Amino acid substitutions in a minibinder against a HEAT repeat protein

The target was a HEAT repeat domain-containing protein from Chloroflexota, possibly a single domain of it.

Target sequence: MDSYLGILYELSCGEDERAEEALTHLGVWGPELVAPLRERLHHHEAEIRWWAVRALAEINDERVPDLLVKALADPDQGVRWCAGLALRMHPAAQAIPALLPLLSDADALTRRLAGDALVAIGSPAVPALLELMQAGILPARLEAVRALAHIGDERAIPALFTALDDGSALIEYWASEGLEKMGVGMVFYRPGEA

Starting minibinder sequence: SRLKNLVRWALKLYRKDSDSPFEFELSFRYDGRTATLYIRISADEIVVYAVDSDEELTELDEDELEAYVRSFAGDEEDVEEVLEEIEEVAEAL

The two are predicted to dock like this:
């Protein structure tokens, strides 16, 4: 593979194994491929958009995070999944506003990938996750409490205590797990009557 | 397929990231139905679970995994590609 044009051809040739092989050659051409890969994010074929996102995820360049965020809104579900996985492995705080609505997506894989991308971002996501935990629909609240438990930021502690009595067994479970992870033991105890 | 390629990439990420278990869910959507697998990759094994409508996990062996995926998929080619990728990663472990 002597040129970046050859890499671009292999990514769109329709042969998955050739596209995978082309990814191993990005190191030499990485930053120079960002502009042509950005153009491919507008291609009418979802398969070509998918490989463009997949390739961008392997490139260390300051332009890449914004492109991955835009791919989260792709009309094809597979492209959205690819963008979510890319952001999980290459976390970017600027992705938070695009990831949060996905915690309410009807598709469970979409919710999980967005939640895990937020966990990878970490403490910057905590304020928004706390808000969603309070006001979201049940699937979104569940992903928010799970993400907060994994992040382990102390700002979540009051909300996790409240969630111990939520009524949803899964929310209660993740609240307990998060508190234990942070070294906050069993809550206060009321022996007998006062 | 895009699902197969997503699974292939996801399974490879364990090898790059850590000695810790790598866990994720995969869902198949066909004709309004959804089937979910929960996959856990550790240093020396891959364990696959079916996730039922009550979100309970049932561990699947190879034959049960194939039967489970086929019971929900309308496109046998995508099913076989996903199963093949999981098996290839398992053999590499």
């Amino acid at each position: 593979m002597d040129s970046y044009l050859g890499i671009l051809y292999e990514l769109s040739c329709g042969e998955d194994e050739r596209a995978e092989e082309a990814l191993t050659h990005l190191g030499v051409w990485g930053p120079e491929l960002v502009a042509p890969l950005r153009e491919r994010l507008h291609h009418h074929e979802a398969e070509i958009r998918w490989w463009a996102v997949r390739a961008l995820a392997e490139i260390n360049d300051e332009r890449v995070p914004d492109l991955l965020v835009k791919a989260l809104a792709d009309p094809d579900q597979g492209v959205r999944w690819c963008a979510g996985l890319a952001l999980r492995m290459h976390p970017a705080a600027q992705a938070i506003p695009a990831l949060l609505p996905l915690l309410s997506d009807a598709d469970a894989l979409t919710r999980r990938l967005a939640g895990d991308a937020l966990v990878a971002i970490g403490s910057p996501a905590v304020p928004a996750l706390l808000e969603l935990m309070q006001a979201g629909i049940l699937p979104a609240r569940l992903e928010a409490v799970r993400a907060l438990a994994h992040i382990g930021d102390e700002r979540a502690i009051p909300a996790l205590f409240t969630a111990l009595d939520d009524g949803s067994a899964l929310i209660e479970y993740w609240a307990s797990e998060g508190l234990e992870k942070m070294g906050v033991g069993m809550v206060f105890y009321r022996p007998g009557e006062a | 397929s895009r699902l197969k390629n997503l699974v292939r990439w996801a399974l490879k990420l364990y090898r790059k990231d850590s000695d810790s278990p790598f866990e994720f869910e995969l869902s198949f959507r066909y004709d309004g139905r959804t089937a979910t697998l929960y996959i856990r990759i550790s240093a020396d094994e891959i364990v696959v679970y079916a996730v039922d409508s009550d979100e309970e996990l049932t561990e699947l062996d190879e034959d049960e995994l194939e039967a489970y995926v086929r019971s929900f998929a309308g496109d046998e080619e995508d099913v076989e590609e996903v199963l093949e990728e999981i098996e290839e990663v398992a053999e590499a472990l």

All structures and outcomes here were computed, not measured, with each effect judged by comparing predicted interfaces.

The first variant put valine in place of Leu13, in the binder's first helix, and was a better predicted binder than the starting design. The leucine had rested against the target's Leu85 and Met89. Valine kept both partners and also reached Arg88, while the binder's Leu6 picked up a contact with target Leu109. A shorter side chain that makes more contacts suggests that the helix settled more closely onto the target. Val13 was carried forward.

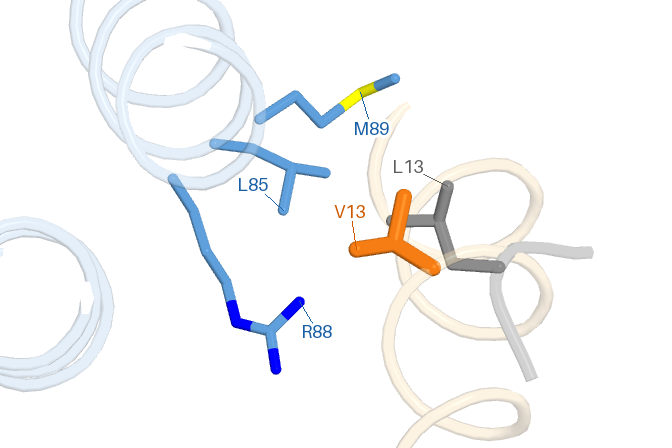
Valine in place of Leu13, with the old side chain in gray, the new one in orange and the target's Leu85, Arg88 and Met89 in blue. These views use one predicted model apiece and draw its polar contacts as dashes; some don't hold up in repeat predictions, and the text doesn't count them.

Two substitutions in the same helix came next, tyrosine in place of Arg2 and glutamine in place of Trp9. Together they were predicted to be severely damaging, and the model could no longer place the binder with confidence. Arg2 had formed a salt bridge with the target's Asp76 and leaned on Trp50. Trp9 had spread across the target's Arg54, Ala57, Cys82, Leu85, Ala86 and Met89. Tyrosine cannot supply the positive charge, and glutamine is a small, polar replacement for a broad ring on a mostly hydrophobic surface. Either loss could have been responsible, and both original residues stayed.

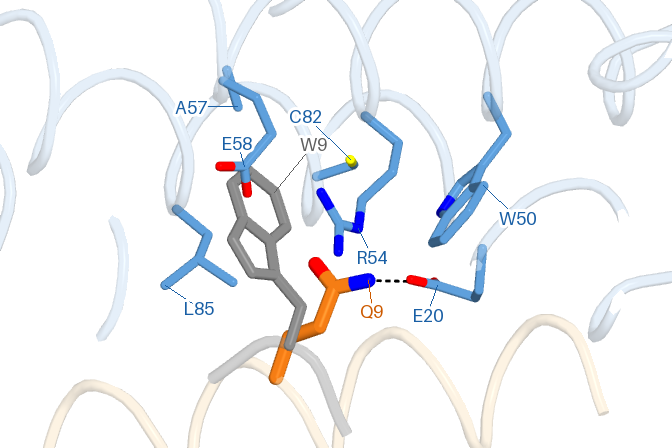
Glutamine in place of Trp9, with target residues including Trp50, Arg54, Ala57, Cys82 and Leu85.

Another variant combined arginine in place of Asn5 and histidine in place of Tyr14, both in the first helix, with tyrosine in place of Phe22 in the first strand. It was much more likely to bind, by the model, and became the best design so far. Asn5 had hydrogen-bonded to the target's Asp16 and touched Trp50. Arginine, longer and positively charged, formed salt bridges with both Asp16 and Glu47 and lay against Trp50 and Trp51, a good match for a patch of acids and aromatic rings.

His14 traded the tyrosine's packing on target Arg88 and its contacts with Asp116 for a hydrogen bond to Arg88. Tyr22 left the phenylalanine's partners, Leu109 and Leu113, to rest on Arg112 and hydrogen-bond to Asp116. Elsewhere, the binder's Ala10 met target Leu85, Tyr38 met Leu170, and Asp54 made a backbone hydrogen bond with Ala169. With so much changing at once, no single substitution could be credited.

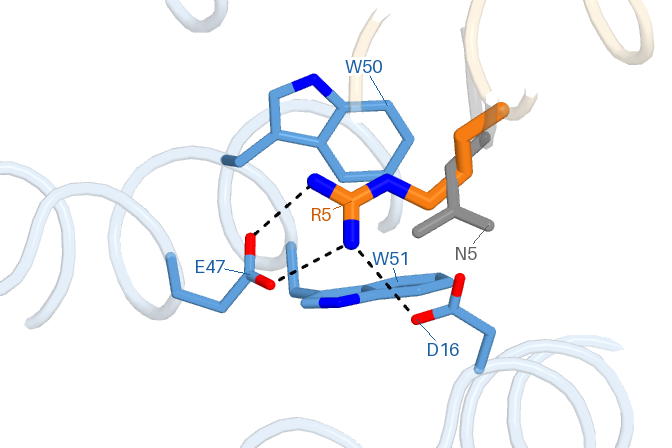
Arginine in place of Asn5, with the target's Asp16, Glu47, Trp50 and Trp51.

Glutamate in place of Asp17, in the first helix, was predicted to strengthen binding and was kept. Both acids formed a salt bridge with the target's Arg88, so the gain did not come from a new partner. Glutamate's extra methylene may have let it meet the arginine more comfortably, and glutamate also generally suits a helix better than aspartate does.

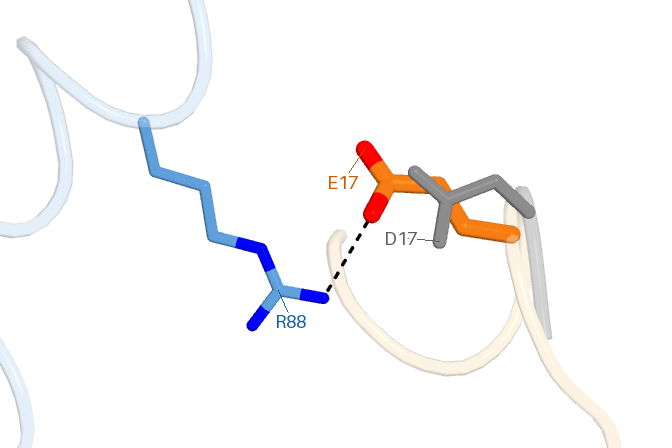
Glutamate in place of Asp17, with the target's Arg88.

In the binder's sheet, asparagine in place of Ser27 on the first strand was paired with methionine in place of Glu55 on the fourth. The pair was predicted to be advantageous, giving a new best design so far. Ser27 had hydrogen-bonded to the backbone of the target's Ala108. Asparagine kept that bond, packed against the same residue and added a bond to the backbone of Ala106. Glu55 had lain on the target's Leu138, Ser168 and Leu170, and methionine extended this contact to Leu142. A flexible nonpolar chain plausibly suits a cluster of leucines better than a carboxylate, though the two substitutions were not tested apart. The binder's Tyr49 and Leu57 also gained contacts with Gly192 and Pro191, respectively, in the target's tail.

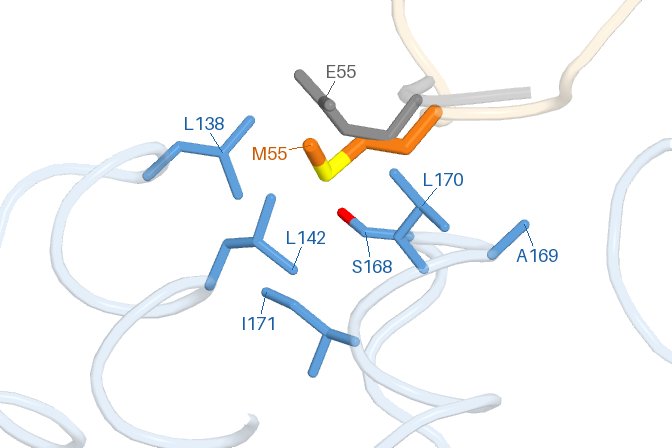
Methionine in place of Glu55, with target residues including Leu138, Leu142, Ser168 and Leu170.

Glycine in place of Arg5 in the first helix, together with glycine in place of Leu57 in the fourth strand, made a far poorer predicted binder. Position 5 lost its salt bridges to the target's Asp16 and Glu47 and only grazed Trp50. Position 57, which had covered the target's Leu170, Pro191 and Gly192, no longer held any lasting contact. The binder's Leu6, Phe24 and Glu25 each lost a partner too. Removing side chains at two separate patches probably loosened the whole interface, and glycine's flexibility may have weakened the helix and strand themselves. Neither glycine was kept.

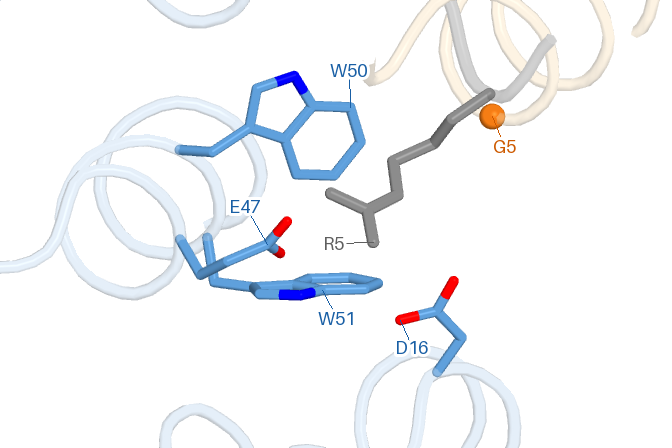
Glycine in place of Arg5, with the target's Asp16, Glu47, Trp50 and Trp51.

The next variant carried glutamate in place of Ser20, in a loop, and glutamate in place of Asp63, in the second helix. Predicted binding was essentially unchanged, and the best design so far stood. Neither original residue had a steady partner on the target. Glu20 just brushed the target's His150, and Glu63 stayed out of contact. The binder's Tyr49 and Leu57 lost their contacts with the target's tail at no evident cost, which suggests that those contacts contributed little.

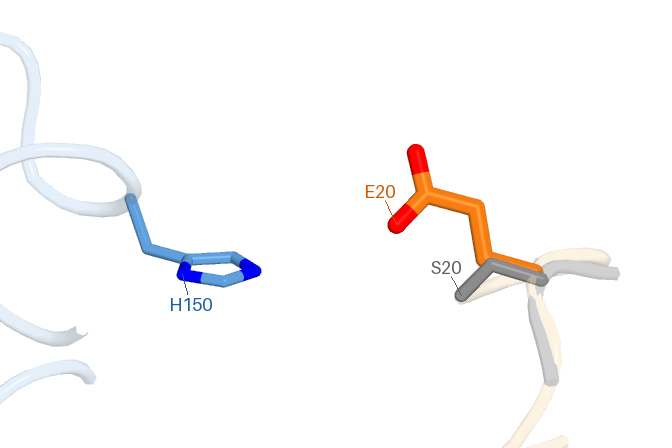
Glutamate in place of Ser20, with the target's His150.

Tyrosine in place of Leu57, in the fourth strand, was predicted to weaken binding. The ring still lay on the target's Leu170 but did not reach Pro191 or Gly192. Since the previous variant had shed tail contacts harmlessly, other losses may have mattered more: the binder's Tyr38 left target Leu170, Phe24 left Arg112, and Glu25 lost a salt bridge to Arg111. The bulkier side chain may have shifted the sheet, and new contacts from the binder's Arg2 to Ala46 and Trp50 did not make up for it. Leu57 was retained.

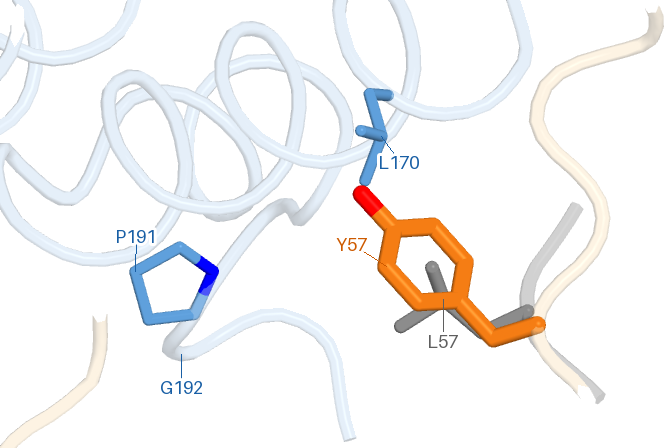
Tyrosine in place of Leu57, with the target's Leu170, Pro191 and Gly192.

Glutamate in place of Ser20 was then tried alone and was predicted to be tolerated, with no gain. From its loop it made only glancing contact with the target's His150 and Lys181, and the tail contacts of the binder's Tyr49 and Leu57 disappeared again. An acid near a lysine evidently offered little without a steady salt bridge, so the serine stayed.

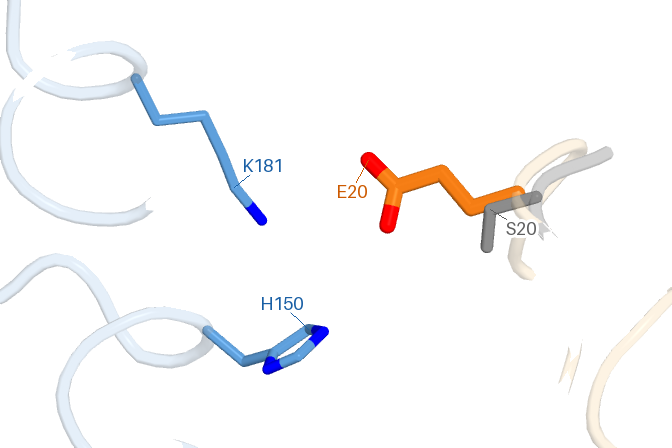
Glutamate in place of Ser20, with the target's His150 and Lys181.

With arginine in place of Lys12, in the first helix, the design was about as likely to bind as before, by the model. The lysine had no steady contact in the best design so far. Arginine formed a salt bridge with the target's Glu20, but it also brought its positive charge close to the target's Arg54. Attraction and repulsion may have cancelled, and the substitution was not adopted.

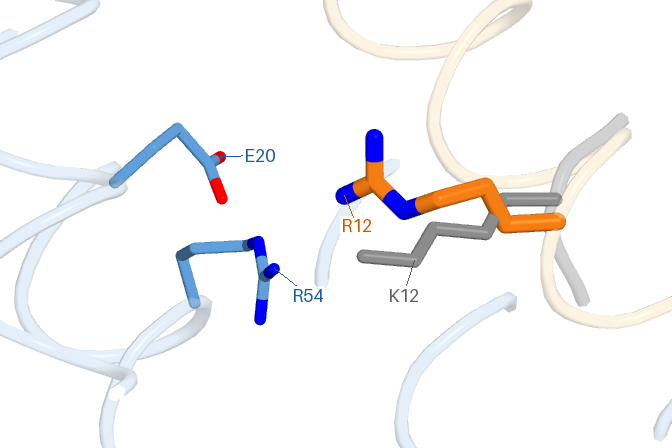
Arginine in place of Lys12, with the target's Glu20 and Arg54.

Threonine in place of Ser18, in a loop, and tyrosine in place of Phe28, in the first strand, together gave a better predicted binder and were both carried forward. Neither position held a steady contact with the target before or after, and the only other change was that the binder's Leu6 lost touch with target Leu113. The contacts do not explain this result, although an effect on the binder's own fold is possible.

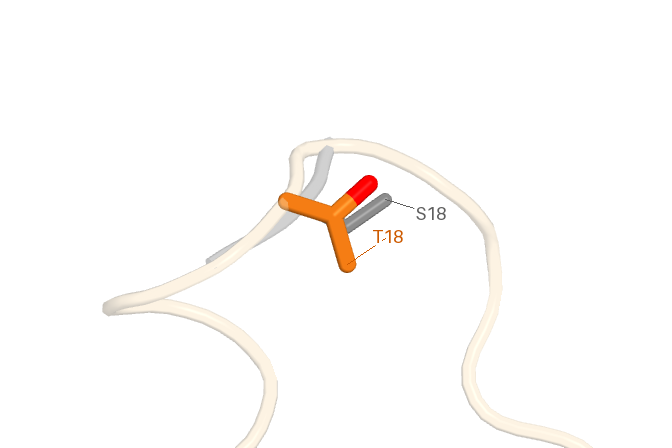
Threonine in place of Ser18, with no target residue near enough to be drawn.

A further variant had aspartate in place of His14 and aspartate in place of Glu17, both in the first helix, plus proline in place of Met55 in the fourth strand. The model found it far less likely to bind and gave no reliable arrangement of the complex. His14 and Glu17 had both held the target's Arg88, and Met55 had covered Leu138, Leu142, Ser168 and Leu170. Asp17 had been present in earlier designs that docked, so it seems unlikely to explain the collapse alone. Proline lacks a backbone amide hydrogen and may have distorted the strand, while Asp14 may have disturbed the helix or its fit. All three were set aside.

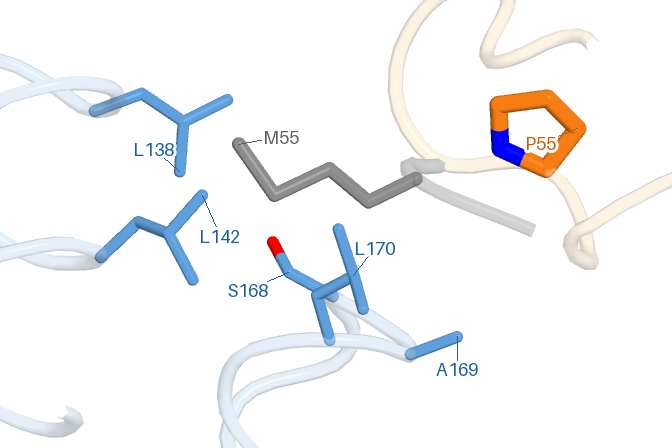
Proline in place of Met55, laid onto the earlier design's pose, with the target's Leu138, Leu142, Ser168, Ala169 and Leu170.

Asparagine in place of Glu25, in the first strand, was predicted to be damaging. The glutamate had formed a salt bridge with the target's Arg112, despite sitting near the like charge of Glu143. The shorter, neutral asparagine escaped that repulsion but lost the bridge, and only skimmed the target's Ala108, Leu109 and Leu142. The salt bridge was apparently worth more than the repulsion cost, and Glu25 remained.

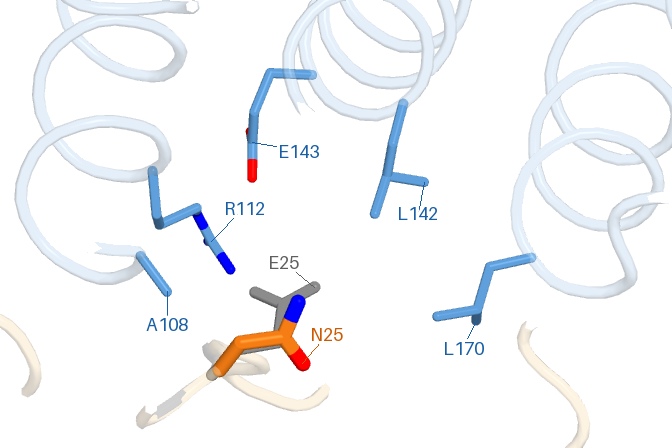
Asparagine in place of Glu25, with target residues including Ala108, Arg112, Leu142 and Glu143.

Glutamine in place of Glu17, in the first helix, left predicted binding about the same. A hydrogen bond to the target's Arg88 replaced the salt bridge. Because glutamine matched glutamate, and glutamate had outdone the shorter aspartate, reach or helix preference seemed to matter more here than charge. The best design so far kept its glutamate.

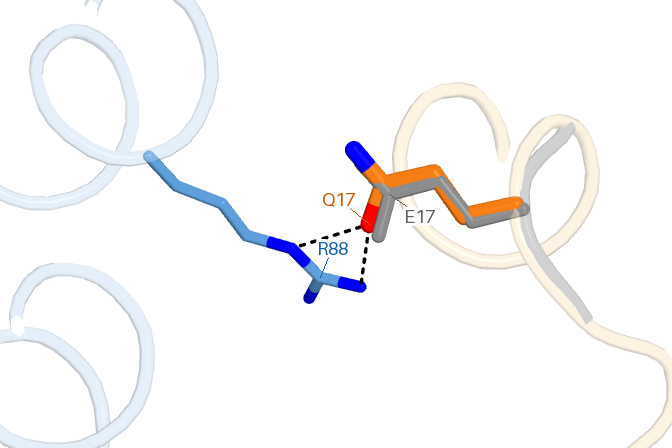
Glutamine in place of Glu17, with the target's Arg88.

Arginine in place of Glu56, in the fourth strand, was predicted to be neutral and was not taken up. Both side chains rested on the target's Ala169, and the binder's Leu57 regained a contact with Gly192. Alanine offers no charge to pair with, which may be why reversing this one made so little difference.

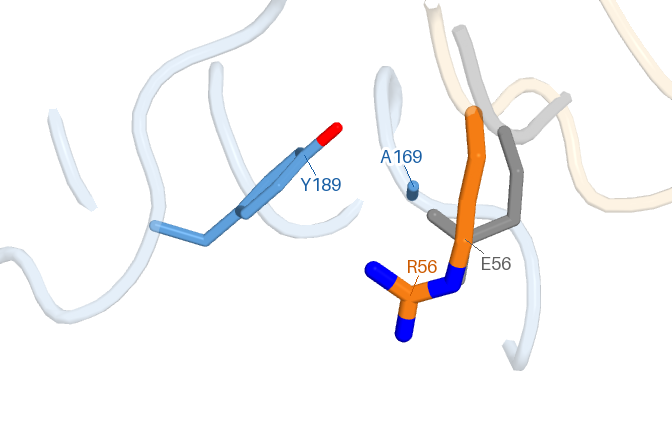
Arginine in place of Glu56, with the target's Ala169 and Tyr189.

The best design overall was therefore the one that introduced Thr18 and Tyr28, and it also carried Arg5, Val13, His14, Glu17, Tyr22, Asn27 and Met55 from earlier variants. It was a far better predicted binder than the starting design, and the model was confident in its interface.

Final minibinder sequence: SRLKRLVRWALKVHRKETDSPYEFELNYRYDGRTATLYIRISADEIVVYAVDSDMELTELDEDELEAYVRSFAGDEEDVEEVLEEIEEVAEAL

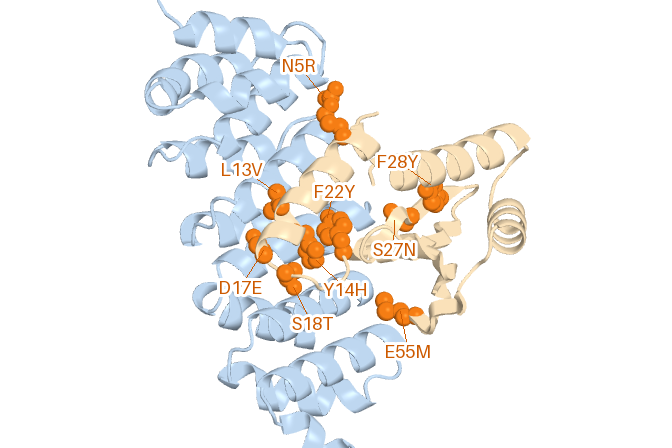
The final complex, with the target in pale blue, the binder in pale orange and the side chains that differ from the start as orange spheres.

Against this target, the predictions favored a binder helix with a hydrophobic middle and charged or polar ends. Leu3, Leu6, Trp9, Ala10 and a compact Val13 covered the target surface around Trp81, Leu85 and Met89. At one end, Arg2 and Arg5 met the target's Asp16, Glu47 and Asp76. At the other, His14 and a long polar side chain at position 17, either glutamate or glutamine, engaged target Arg88. Along the binder's sheet, the favored design had Phe24 on the target's Leu109 and Arg112, an acid at position 25 for Arg112, and Asn27 bonded to the backbone of Ala106 and Ala108. Tyr38, Met55 and Leu57 gathered on the leucine patch around target Leu170.

The predictions argued against removing the charge at binder position 25 or putting a bulky tyrosine at 57. They most strongly disfavored variants that replaced Arg2 and Trp9 together, stripped positions 5 and 57 to glycine, or combined proline at 55 with aspartates at 14 and 17, though the individual costs within those sets remained unknown. The substitutions tried at positions 12, 20, 56 and 63 brought no predicted advantage.